# A nanobody interface with a Flavobacteriales monooxygenase

The target is an antibiotic biosynthesis monooxygenase from Flavobacteriales.

Target sequence: MITMQYTFAVPEGQKDAFEESWARVTEIYLHYSNSGGSRLWFEKSTGLYVALALWPSREAYDSREEHIPADNPELEKWGKAMTDTGYTLVEKRELIDRINLWK

Starting nanobody, numbered sequentially rather than by an antibody scheme: QVQLQESGGGLVQPGGSLRLSCAASGSISSLEAMGWYRQAPGKQREQVATIVSNGYILYADSVKGRFTISRDNAKNTVYLQMNSLKPEDTAVYYCNARRSIGVYKRVHSWGQGTQVTVSS

Predicted complex (target, then binder):
Amino acid sequence: MITMQYTFAVPEGQKDAFEESWARVTEIYLHYSNSGGSRLWFEKSTGLYVALALWPSREAYDSREEHIPADNPELEKWGKAMTDTGYTLVEKRELIDRINLWK
Amino acid sequence: QVQLQESGGGLVQPGGSLRLSCAASGSISSLEAMGWYRQAPGKQREQVATIVSNGYILYADSVKGRFTISRDNAKNTVYLQMNSLKPEDTAVYYCNARRSIGVYKRVHSWGQGTQVTVSS
């Protein structure tokens, strides 16, 4: 299993819009791809958001975009909404799961 | 903006071959994927073949083993080699390029289409 970690900086005043747009975009990916799920955290010490996205295999991750219809109006809408928050990607990491004790 | 120039369509007999080309120009630095879609009369446009910059290739089930997508990175051009053509492959073939804005926003660009007709 592969875990993709994303760290986002979000401008002050845009946090609610970021959280909503992130959730809606993520739901579209969950619907069309073979994702293992996603979660978003806020890290108080840095003021940054951290997302973890779970993928059961390299193929599932590499193909994550390919089954989404090219003319998906919901993805266009919410992708634009997310971009309009002015977020920046601070960090992207690929993690290989070793031990999973989450319930 | 990305511009796409298609070529290589035409009329061919069943069992024949064609090779489509699509060159991308303009704002190409963020291209993530290129490929081909097709639309037959009265049908929805469907994905045919896609080549992704990460190396992943996707074919529609109906064309697997007959069509081969390839990419020339130096020319930003993709090719679709279509072998063993059947009447049901008759359609307008559209080149498609996908680029990303940020992490989750995707933008598709489309060519004008090239007609492929497979008929006796």
């Amino acid at each position: 299993m592969i875990t993709m970690q994303y760290t986002f900086a979000v401008p002050e005043g845009q946090k609610d819009a970021f959280e909503e747009s992130w959730a809606r975009v993520t739901e579209i990916y969950l619907h069309y791809s073979n994702s293992g799920g996603s979660r978003l955290w806020f890290e108080k010490s840095t003021g940054l958001y951290v997302a973890l996205a779970l993928w059961p295999s390299r193929e599932a991750y590499d193909s994550r975009e390919e089954h989404i219809p090219a003319d998906n109006p919901e993805l266009e809408k919410w992708g634009k909404a997310m971009t309009d928050t002015g977020y920046t990607l601070v960090e992207k990491r690929e993690l290989i799961d070793r031990i999973n004790l989450w319930k | 903006q990305v511009q796409l120039q298609e070529s290589g369509g035409g009329l061919v007999q069943p069992g024949g071959s064609l090779r489509l080309s699509c060159a991308a120009s303009g704002s190409i630095s963020s291209l993530e994927a290129m490929g081909w879609y097709r639309q037959a009369p009265g049908k929805q446009r469907e994905q045919v073949a896609t080549i992704v910059s990460n190396g992943y290739i996707l074919y529609a089930d109906s064309v697997k083993g007959r069509f081969t997508i390839s990419r020339d990175n130096a020319k930003n051009t993709v090719y679709l080699q279509m072998n063993s053509l059947k009447p049901e492959d008759t359609a307008v073939y559209y080149c498609n390029a996908r680029r990303s804005i940020g992490v989750y926003k995707r933008v598709h660009s489309w060519g004008q289409g090239t007609q492929v007709t497979v008929s006796s």

All structures and binding effects here are computed predictions, and none is measured.

## CDR3 and the target's Glu65

The first variant changes Arg106 to Lys in the binder's CDR3, where arginine lies against the target's Glu65 and forms a salt bridge with it. The mutation is predicted to favor binding, and this variant becomes the current lead. Lysine keeps the salt bridge but gives up the packing. Elsewhere, the binder's Tyr56 reaches the target's Glu59, and its His108 and Trp110 engage the target's Asp71. The slimmer side chain may let the surrounding interface settle more closely.

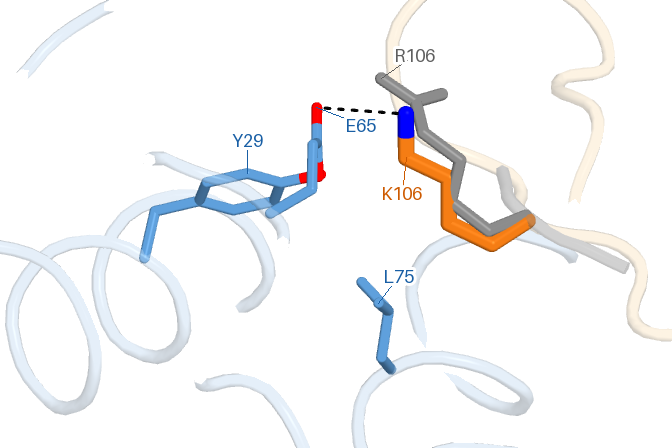
Arg106 to Lys, with the old side chain in gray, the new one in orange and the target's Tyr29, Glu65 and Leu75 in blue. Only one of the repeated predictions is pictured each time, with dashes for its possible hydrogen bonds; the text goes by what most predictions agree on, which may be fewer bonds.

## CDR2 and the target's Glu66

Next comes Thr50 to Ile, at a CDR2 position that only grazes the target's Glu66. Predicted affinity drops far below that of the current lead. Isoleucine is just as marginal a contact, and the binder's Gln47 gains a hydrogen bond to that glutamate's backbone. The contacts do not explain so large a loss.

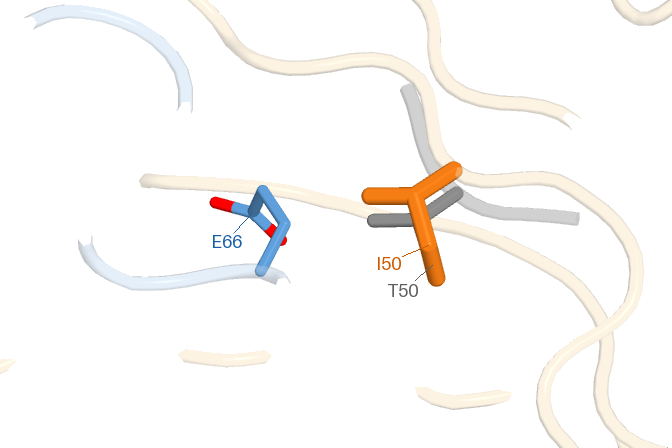
Thr50 to Ile, with the target's Glu66.

Leu58 to Val shortens a CDR2 side chain that rests against the target's Glu66 and His67. The modelled interaction is weakened. Valine still meets Glu66 but no longer reaches His67, which suggests that leucine's extra length is useful.

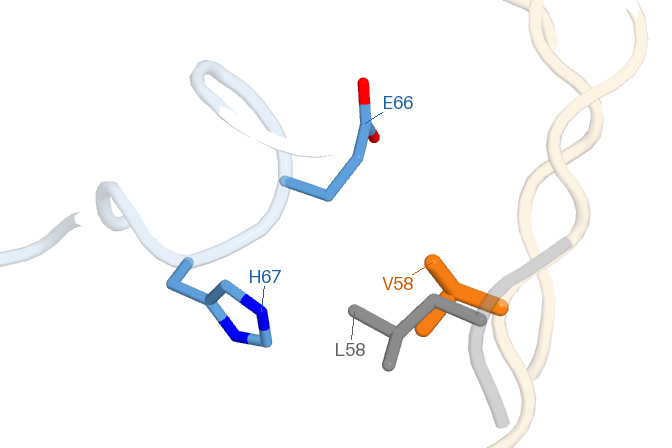
Leu58 to Val, with the target's Glu66 and His67.

## The middle of CDR3

Gly102 to Ile adds a branched side chain where the binder only brushes the target's Tyr87. With this mutation, predicted affinity falls sharply. The binder can no longer be placed reliably, so its new contacts are unknown. Glycine allows backbone angles and close approaches that isoleucine does not, and the loop may need either.

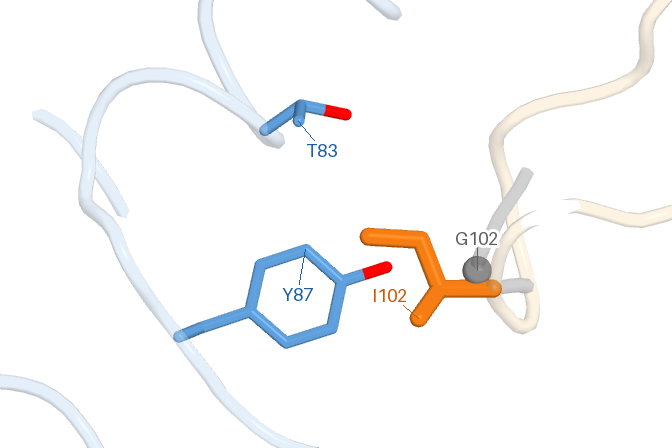
Gly102 to Ile, with the target's Thr83 and Tyr87.

The next variant pairs Leu58 to Tyr with Val103 to Ala. The binder's Leu58 covers the target's Glu66 and His67, while its Val103 sits against the target's Tyr6 and Leu89 and makes a backbone hydrogen bond to Tyr87. The pair is predicted to be strongly unfavorable, and the binding geometry becomes uncertain. Tyrosine could crowd one site and alanine could underfill the other, but their effects cannot be separated.

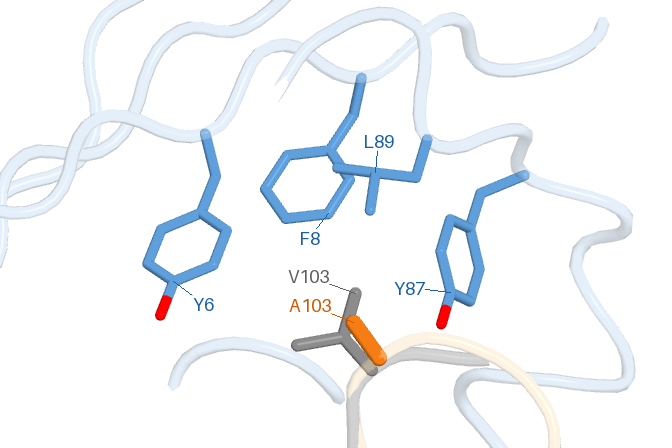
Val103 to Ala, with the target's Tyr6, Phe8, Tyr87 and Leu89.

Val103 to Gly and Tyr104 to Glu alter neighboring binder residues. The valine lies on the target's strands at Tyr6 and Leu89, and the tyrosine lies on its helices at Val25, Tyr29 and Met82. Computed affinity is greatly diminished relative to the current lead, and no dependable binding arrangement emerges. Removing one nonpolar side chain and putting a charge against a largely hydrophobic patch are both plausible causes.

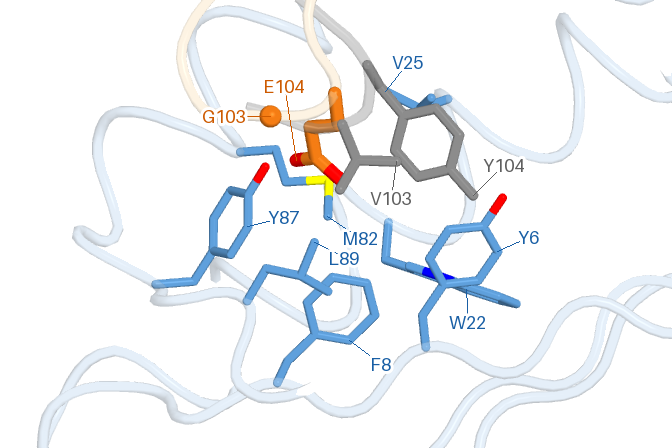
Val103 to Gly and Tyr104 to Glu, laid onto the earlier design's pose, with target residues including Tyr6, Val25, Met82 and Leu89.

Lys105 to Tyr replaces a flexible, charged binder residue that touches the target's Gly79. The predicted interaction is reinforced, and this variant, which keeps Lys106, becomes the current lead. Tyrosine covers both Gly79 and Lys80 of the target, while the binder's Val103 shifts its packing from the target's Leu89 to Tyr87. A glycine leaves a flat spot on a helix that probably suits a ring, and removing a positive charge near Lys80 may also help.

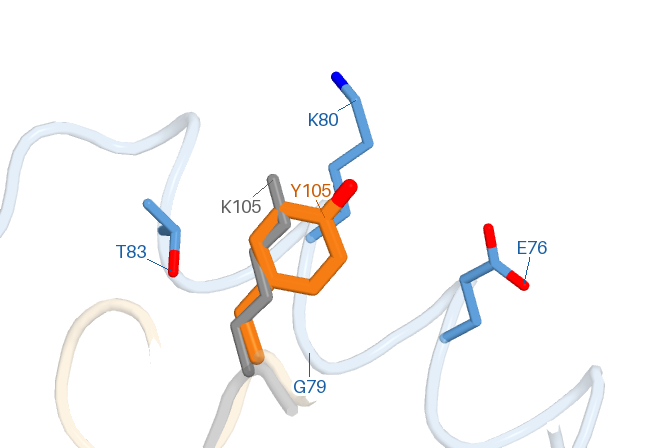
Lys105 to Tyr, with the target's Glu76, Gly79, Lys80 and Thr83.

## CDR2 and CDR3 together

Leu58 to Val returns, now with Ser100 to Arg. The binder's leucine touches the target's Glu66 and His67, whereas its serine has no consistent partner. With both mutations, modelled affinity falls steeply. Valine again loses His67, and arginine forms a salt bridge with the target's Glu65 but sits near the target's positive Arg64. The binder's Asn54 loses its hydrogen bond to the target's Asp62, and His108 and Trp110 let go of the target's Asp71. Valine's earlier cost suggests it contributes, though this pair cannot apportion the loss.

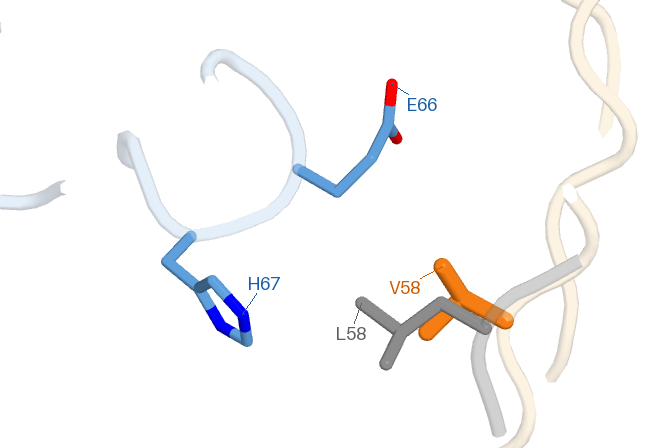
Leu58 to Val, with the target's Glu66 and His67.

Tyr56 to Thr and Tyr105 to Ala remove two binder rings, one spread over the target's Asp62, Ser63 and Glu66, the other over Gly79 and Lys80. The prediction for this pair is highly unfavorable, and the binder's position on the target is left unresolved. Losing broad contact at separate sites is a likely reason, with the share of each unknown.

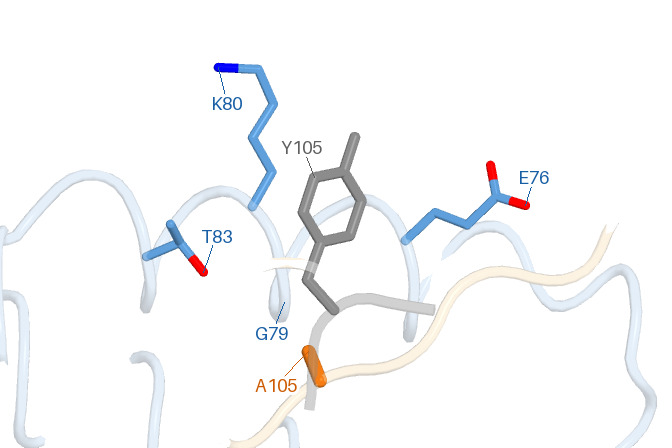
Tyr105 to Ala, with the target's Glu76, Gly79, Lys80 and Thr83.

## CDR3 along the target's helices

Glu32 to Asp shortens a CDR1 acid that sits near the target's like-charged Glu65, and Tyr104 to His shrinks the binder's ring against the target's Val25, Tyr29 and Met82. Expected affinity slips below that of the current lead. Aspartate remains near Glu65, histidine keeps the tyrosine's partners, and the binder's Arg98 gains a salt bridge with Glu65. A smaller, more polar ring may cover the patch less well, but the aspartate could also be responsible.

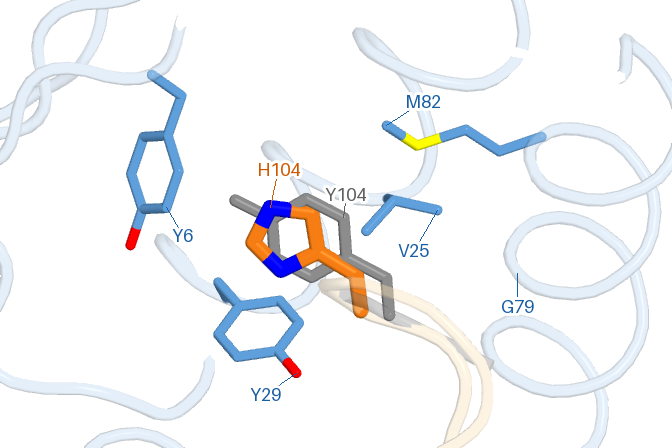
Tyr104 to His, with the target's Tyr6, Val25, Tyr29, Gly79 and Met82.

Ile101 to Leu changes a binder residue in faint contact with the target's Thr83, while Tyr104 to Leu removes the ring from the target's Val25, Tyr29 and Met82. Together they severely undermine the modelled interaction. Both leucines keep their predecessors' partners, but the binder's His108 and Trp110 lose the target's Asp71. Position 104 is the likelier cause because it is more deeply engaged, although this variant does not isolate it.

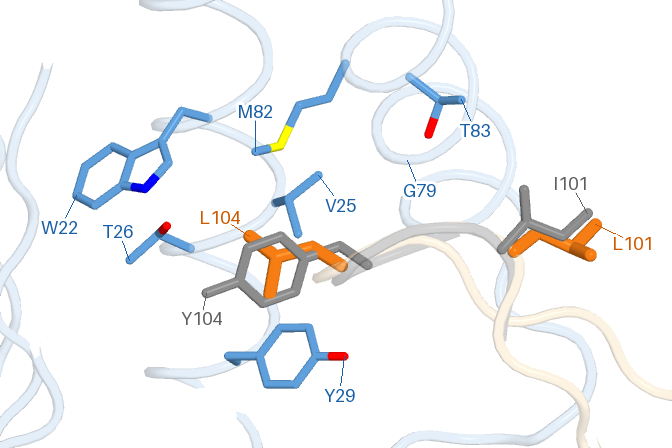
Tyr104 to Leu and Ile101 to Leu, with target residues including Val25, Tyr29, Met82 and Thr83.

Ser100 to Arg now appears alone, replacing the binder serine that has no lasting target contact. Predicted affinity falls a long way. Arginine again bridges to the target's Glu65 and approaches its Arg64. The binder's Glu32 comes near the target's like-charged Glu66, and the contacts with the target's Asp71 disappear. Since the binder's Lys106 already pairs with Glu65, a second positive side chain may crowd that site. A new salt bridge has to be judged with its surroundings.

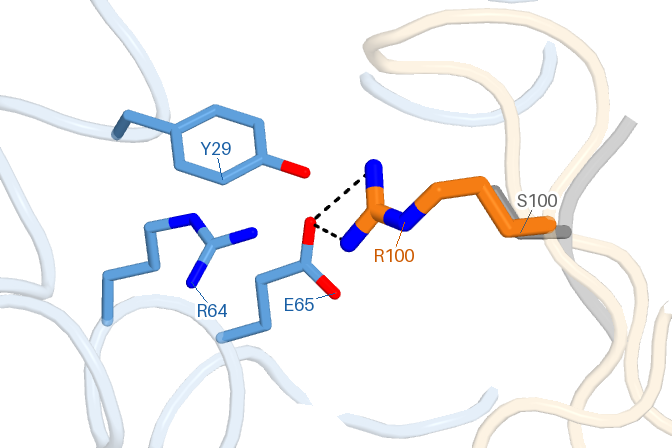
Ser100 to Arg, with the target's Tyr29, Arg64 and Glu65.

Tyr105 to Trp enlarges the binder's ring over the target's Gly79 and Lys80. The mutation has essentially no predicted effect, and the current lead keeps its tyrosine. Tryptophan additionally reaches the target's Thr83, and the binder's Lys106 touches the target's Leu75. The site appears to accept either ring without rewarding the extra surface.

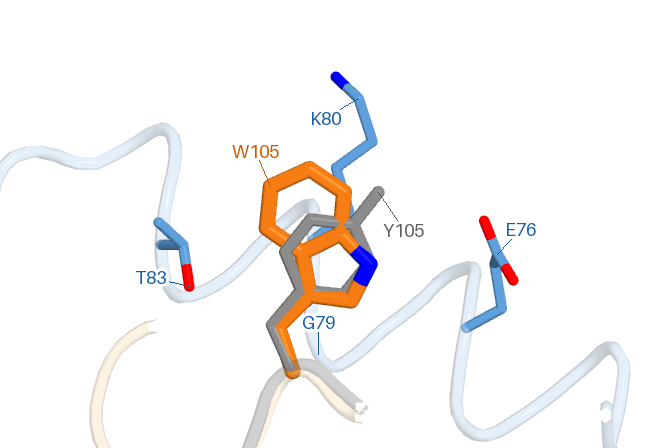
Tyr105 to Trp, with the target's Glu76, Gly79, Lys80 and Thr83.

Leu58 to Ala and Tyr105 to Ser trim the binder where it meets the target's Glu66 and His67 and its Gly79 and Lys80, respectively. Computed affinity is lower than that of the current lead. Alanine retains only Glu66. Serine loses Lys80 but stays against Gly79, hydrogen bonding to its backbone and to the target's Thr83. These bonds apparently do not make up for the packing lost across both sites.

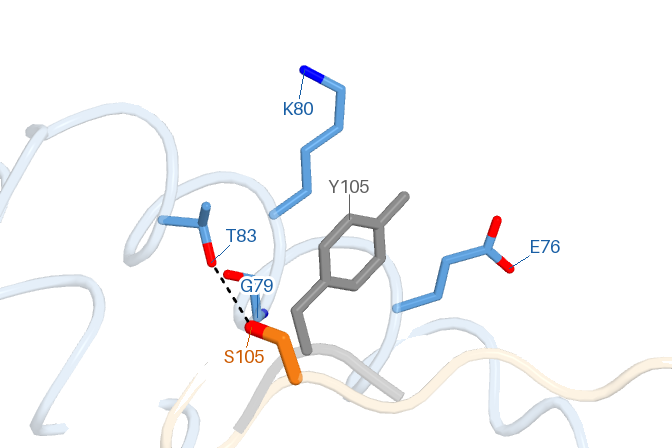
Tyr105 to Ser, with the target's Glu76, Gly79, Lys80 and Thr83.

Tyr104 to Met, on its own, offers the target's Val25, Tyr29 and Met82 a flexible chain in place of the binder's ring. The predicted interaction is badly weakened. Methionine touches the same residues, yet the binder's His108 and Trp110 lose the target's Asp71, with His108 now bonding to the backbone of the target's Ala70. Hydrophobicity alone seems insufficient here, and tyrosine's broad, rigid shape may matter.

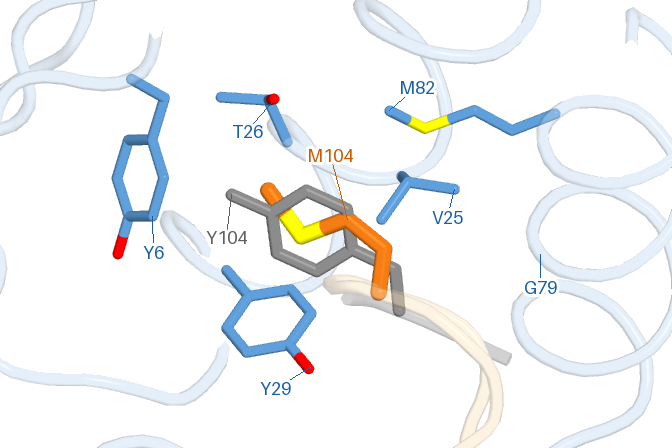
Tyr104 to Met, with target residues including Val25, Tyr29 and Met82.

## Side chains around the target's Glu65 and Met82

The next variant combines Ser100 to Arg with Lys106 to Leu. The binder's serine makes no stable contact, and its lysine holds a salt bridge with the target's Glu65. With this pair, predicted affinity rises, and the variant becomes the current lead, with Tyr105 retained. Arg100 takes over the salt bridge, though still near the target's Arg64, while Leu106 nestles against the target's Glu65 and Leu75. The contacts with the target's Asp71 survive.

Because the arginine alone is strongly unfavorable in the model, its effect evidently depends on position 106. One reading is that Glu65 is best served by one of these positions carrying a charge while the other stays neutral. Leucine is never tried alone, so its separate contribution is unknown.

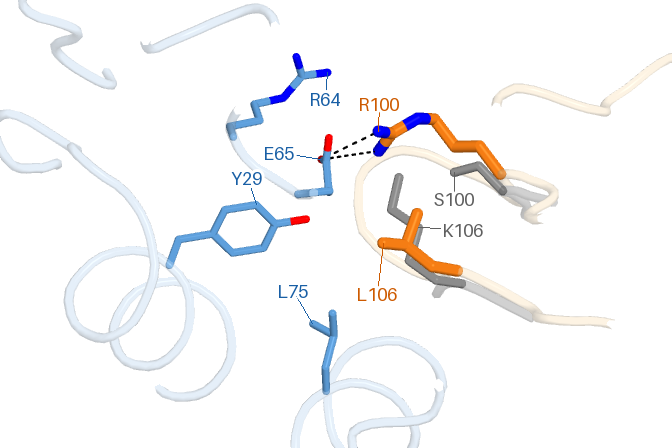
Lys106 to Leu and Ser100 to Arg, with the target's Tyr29, Arg64, Glu65 and Leu75.

Tyr104 to Ile puts a branched aliphatic side chain where the binder's ring meets the target's Val25, Tyr29 and Met82. The mutation is predicted to be unfavorable. Isoleucine keeps these partners, and the binder's Tyr105 gains packing and a hydrogen bond with the target's Glu76. As with methionine, touching the same residues probably does not amount to filling the same space.

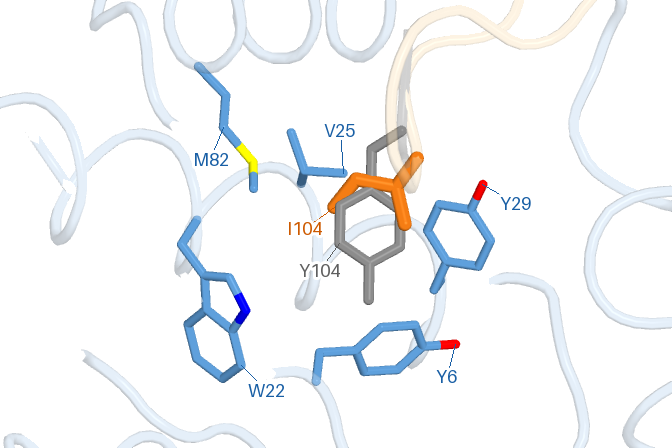
Tyr104 to Ile, with the target's Tyr6, Trp22, Val25, Tyr29 and Met82.

Ile101 to Leu is now tested alone, at the binder position that skims the target's Thr83. Predicted affinity stays about level with the current lead, which keeps isoleucine. Leucine is equally peripheral, and the binder's Val103 loses contact with the target's Leu89. This tolerance points to position 104 as the trouble in the earlier double-leucine variant, although the backgrounds differ.

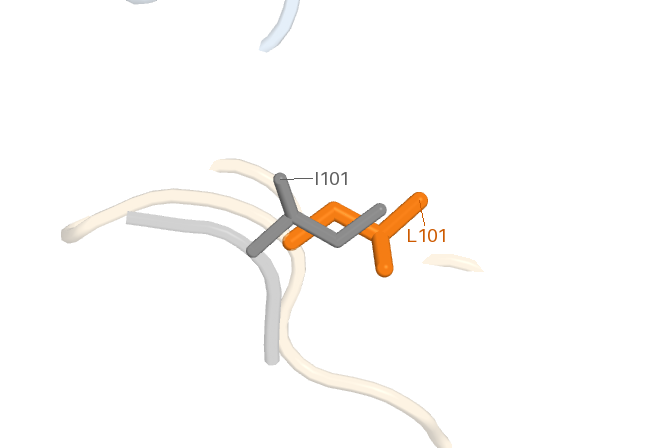
Ile101 to Leu, with no target residue near enough to be drawn.

## CDR2 on the target's acidic helix

Tyr56 to Asn shrinks a binder residue that spans the target's Glu59, Asp62, Ser63 and Glu66. The modelled interaction suffers. Asparagine makes only glancing contact with Asp62 and Ser63, while the binder's Asn54 and Leu58 lose their packing against the target's Asp62 and His67, respectively. The ring likely supports its neighbors as well as covering the helix.

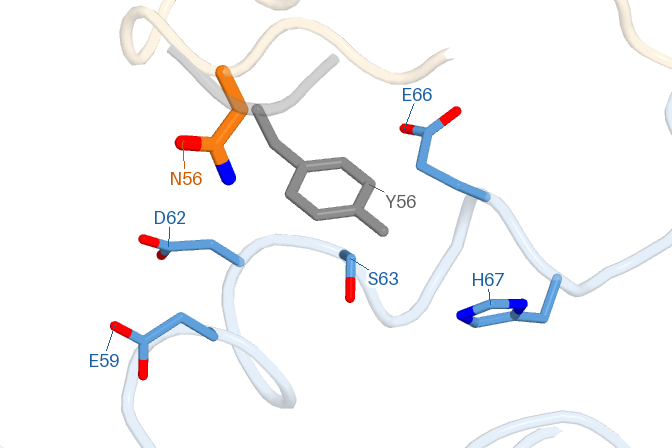
Tyr56 to Asn, with the target's Glu59, Asp62, Ser63, Glu66 and His67.

## The complex as a whole

The best design overall carries Ser100 to Arg, Lys105 to Tyr and Arg106 to Leu, the last reached by way of lysine. It is predicted to bind far better than the starting nanobody, and its interface is modelled with confidence.

Final sequence: QVQLQESGGGLVQPGGSLRLSCAASGSISSLEAMGWYRQAPGKQREQVATIVSNGYILYADSVKGRFTISRDNAKNTVYLQMNSLKPEDTAVYYCNARRRIGVYYLVHSWGQGTQVTVSS

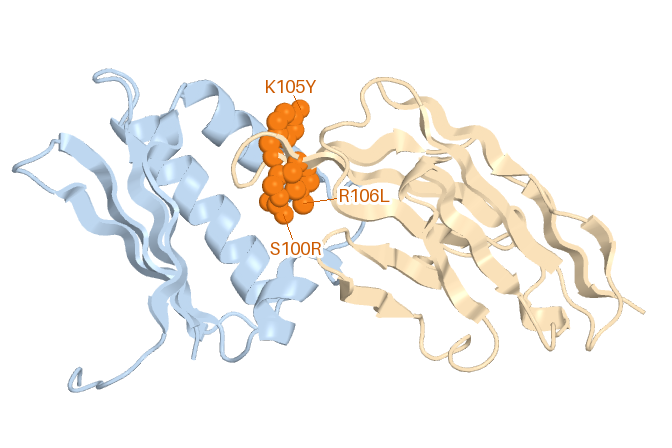
The final complex, with the target in pale blue, the binder in pale orange and the side chains that differ from the start as orange spheres.

## What this target wants from a binder

In CDR3, the predictions favor tyrosine at binder position 104, against the target's Val25, Tyr29 and Met82, and an aromatic ring at 105, over Gly79 and Lys80. They favor keeping Gly102, and Val103 on the target's strands, although that valine is only changed in paired mutations. Around the target's Glu65, they favor arginine at binder position 100 together with leucine at 106.

In CDR2, they favor Thr50, the broad ring of Tyr56 along the acidic helix, and Leu58 reaching the target's His67. The best design also pairs the binder's Arg98 with the target's Glu66, and its Arg45, His108 and Trp110 with the target's Asp71, though none of these is mutated.

The predictions argue against bulky, branched replacements at binder positions 50 and 102, shorter side chains at 56 and 58, aliphatic substitutes at 104, and arginine at 100 while lysine remains at 106.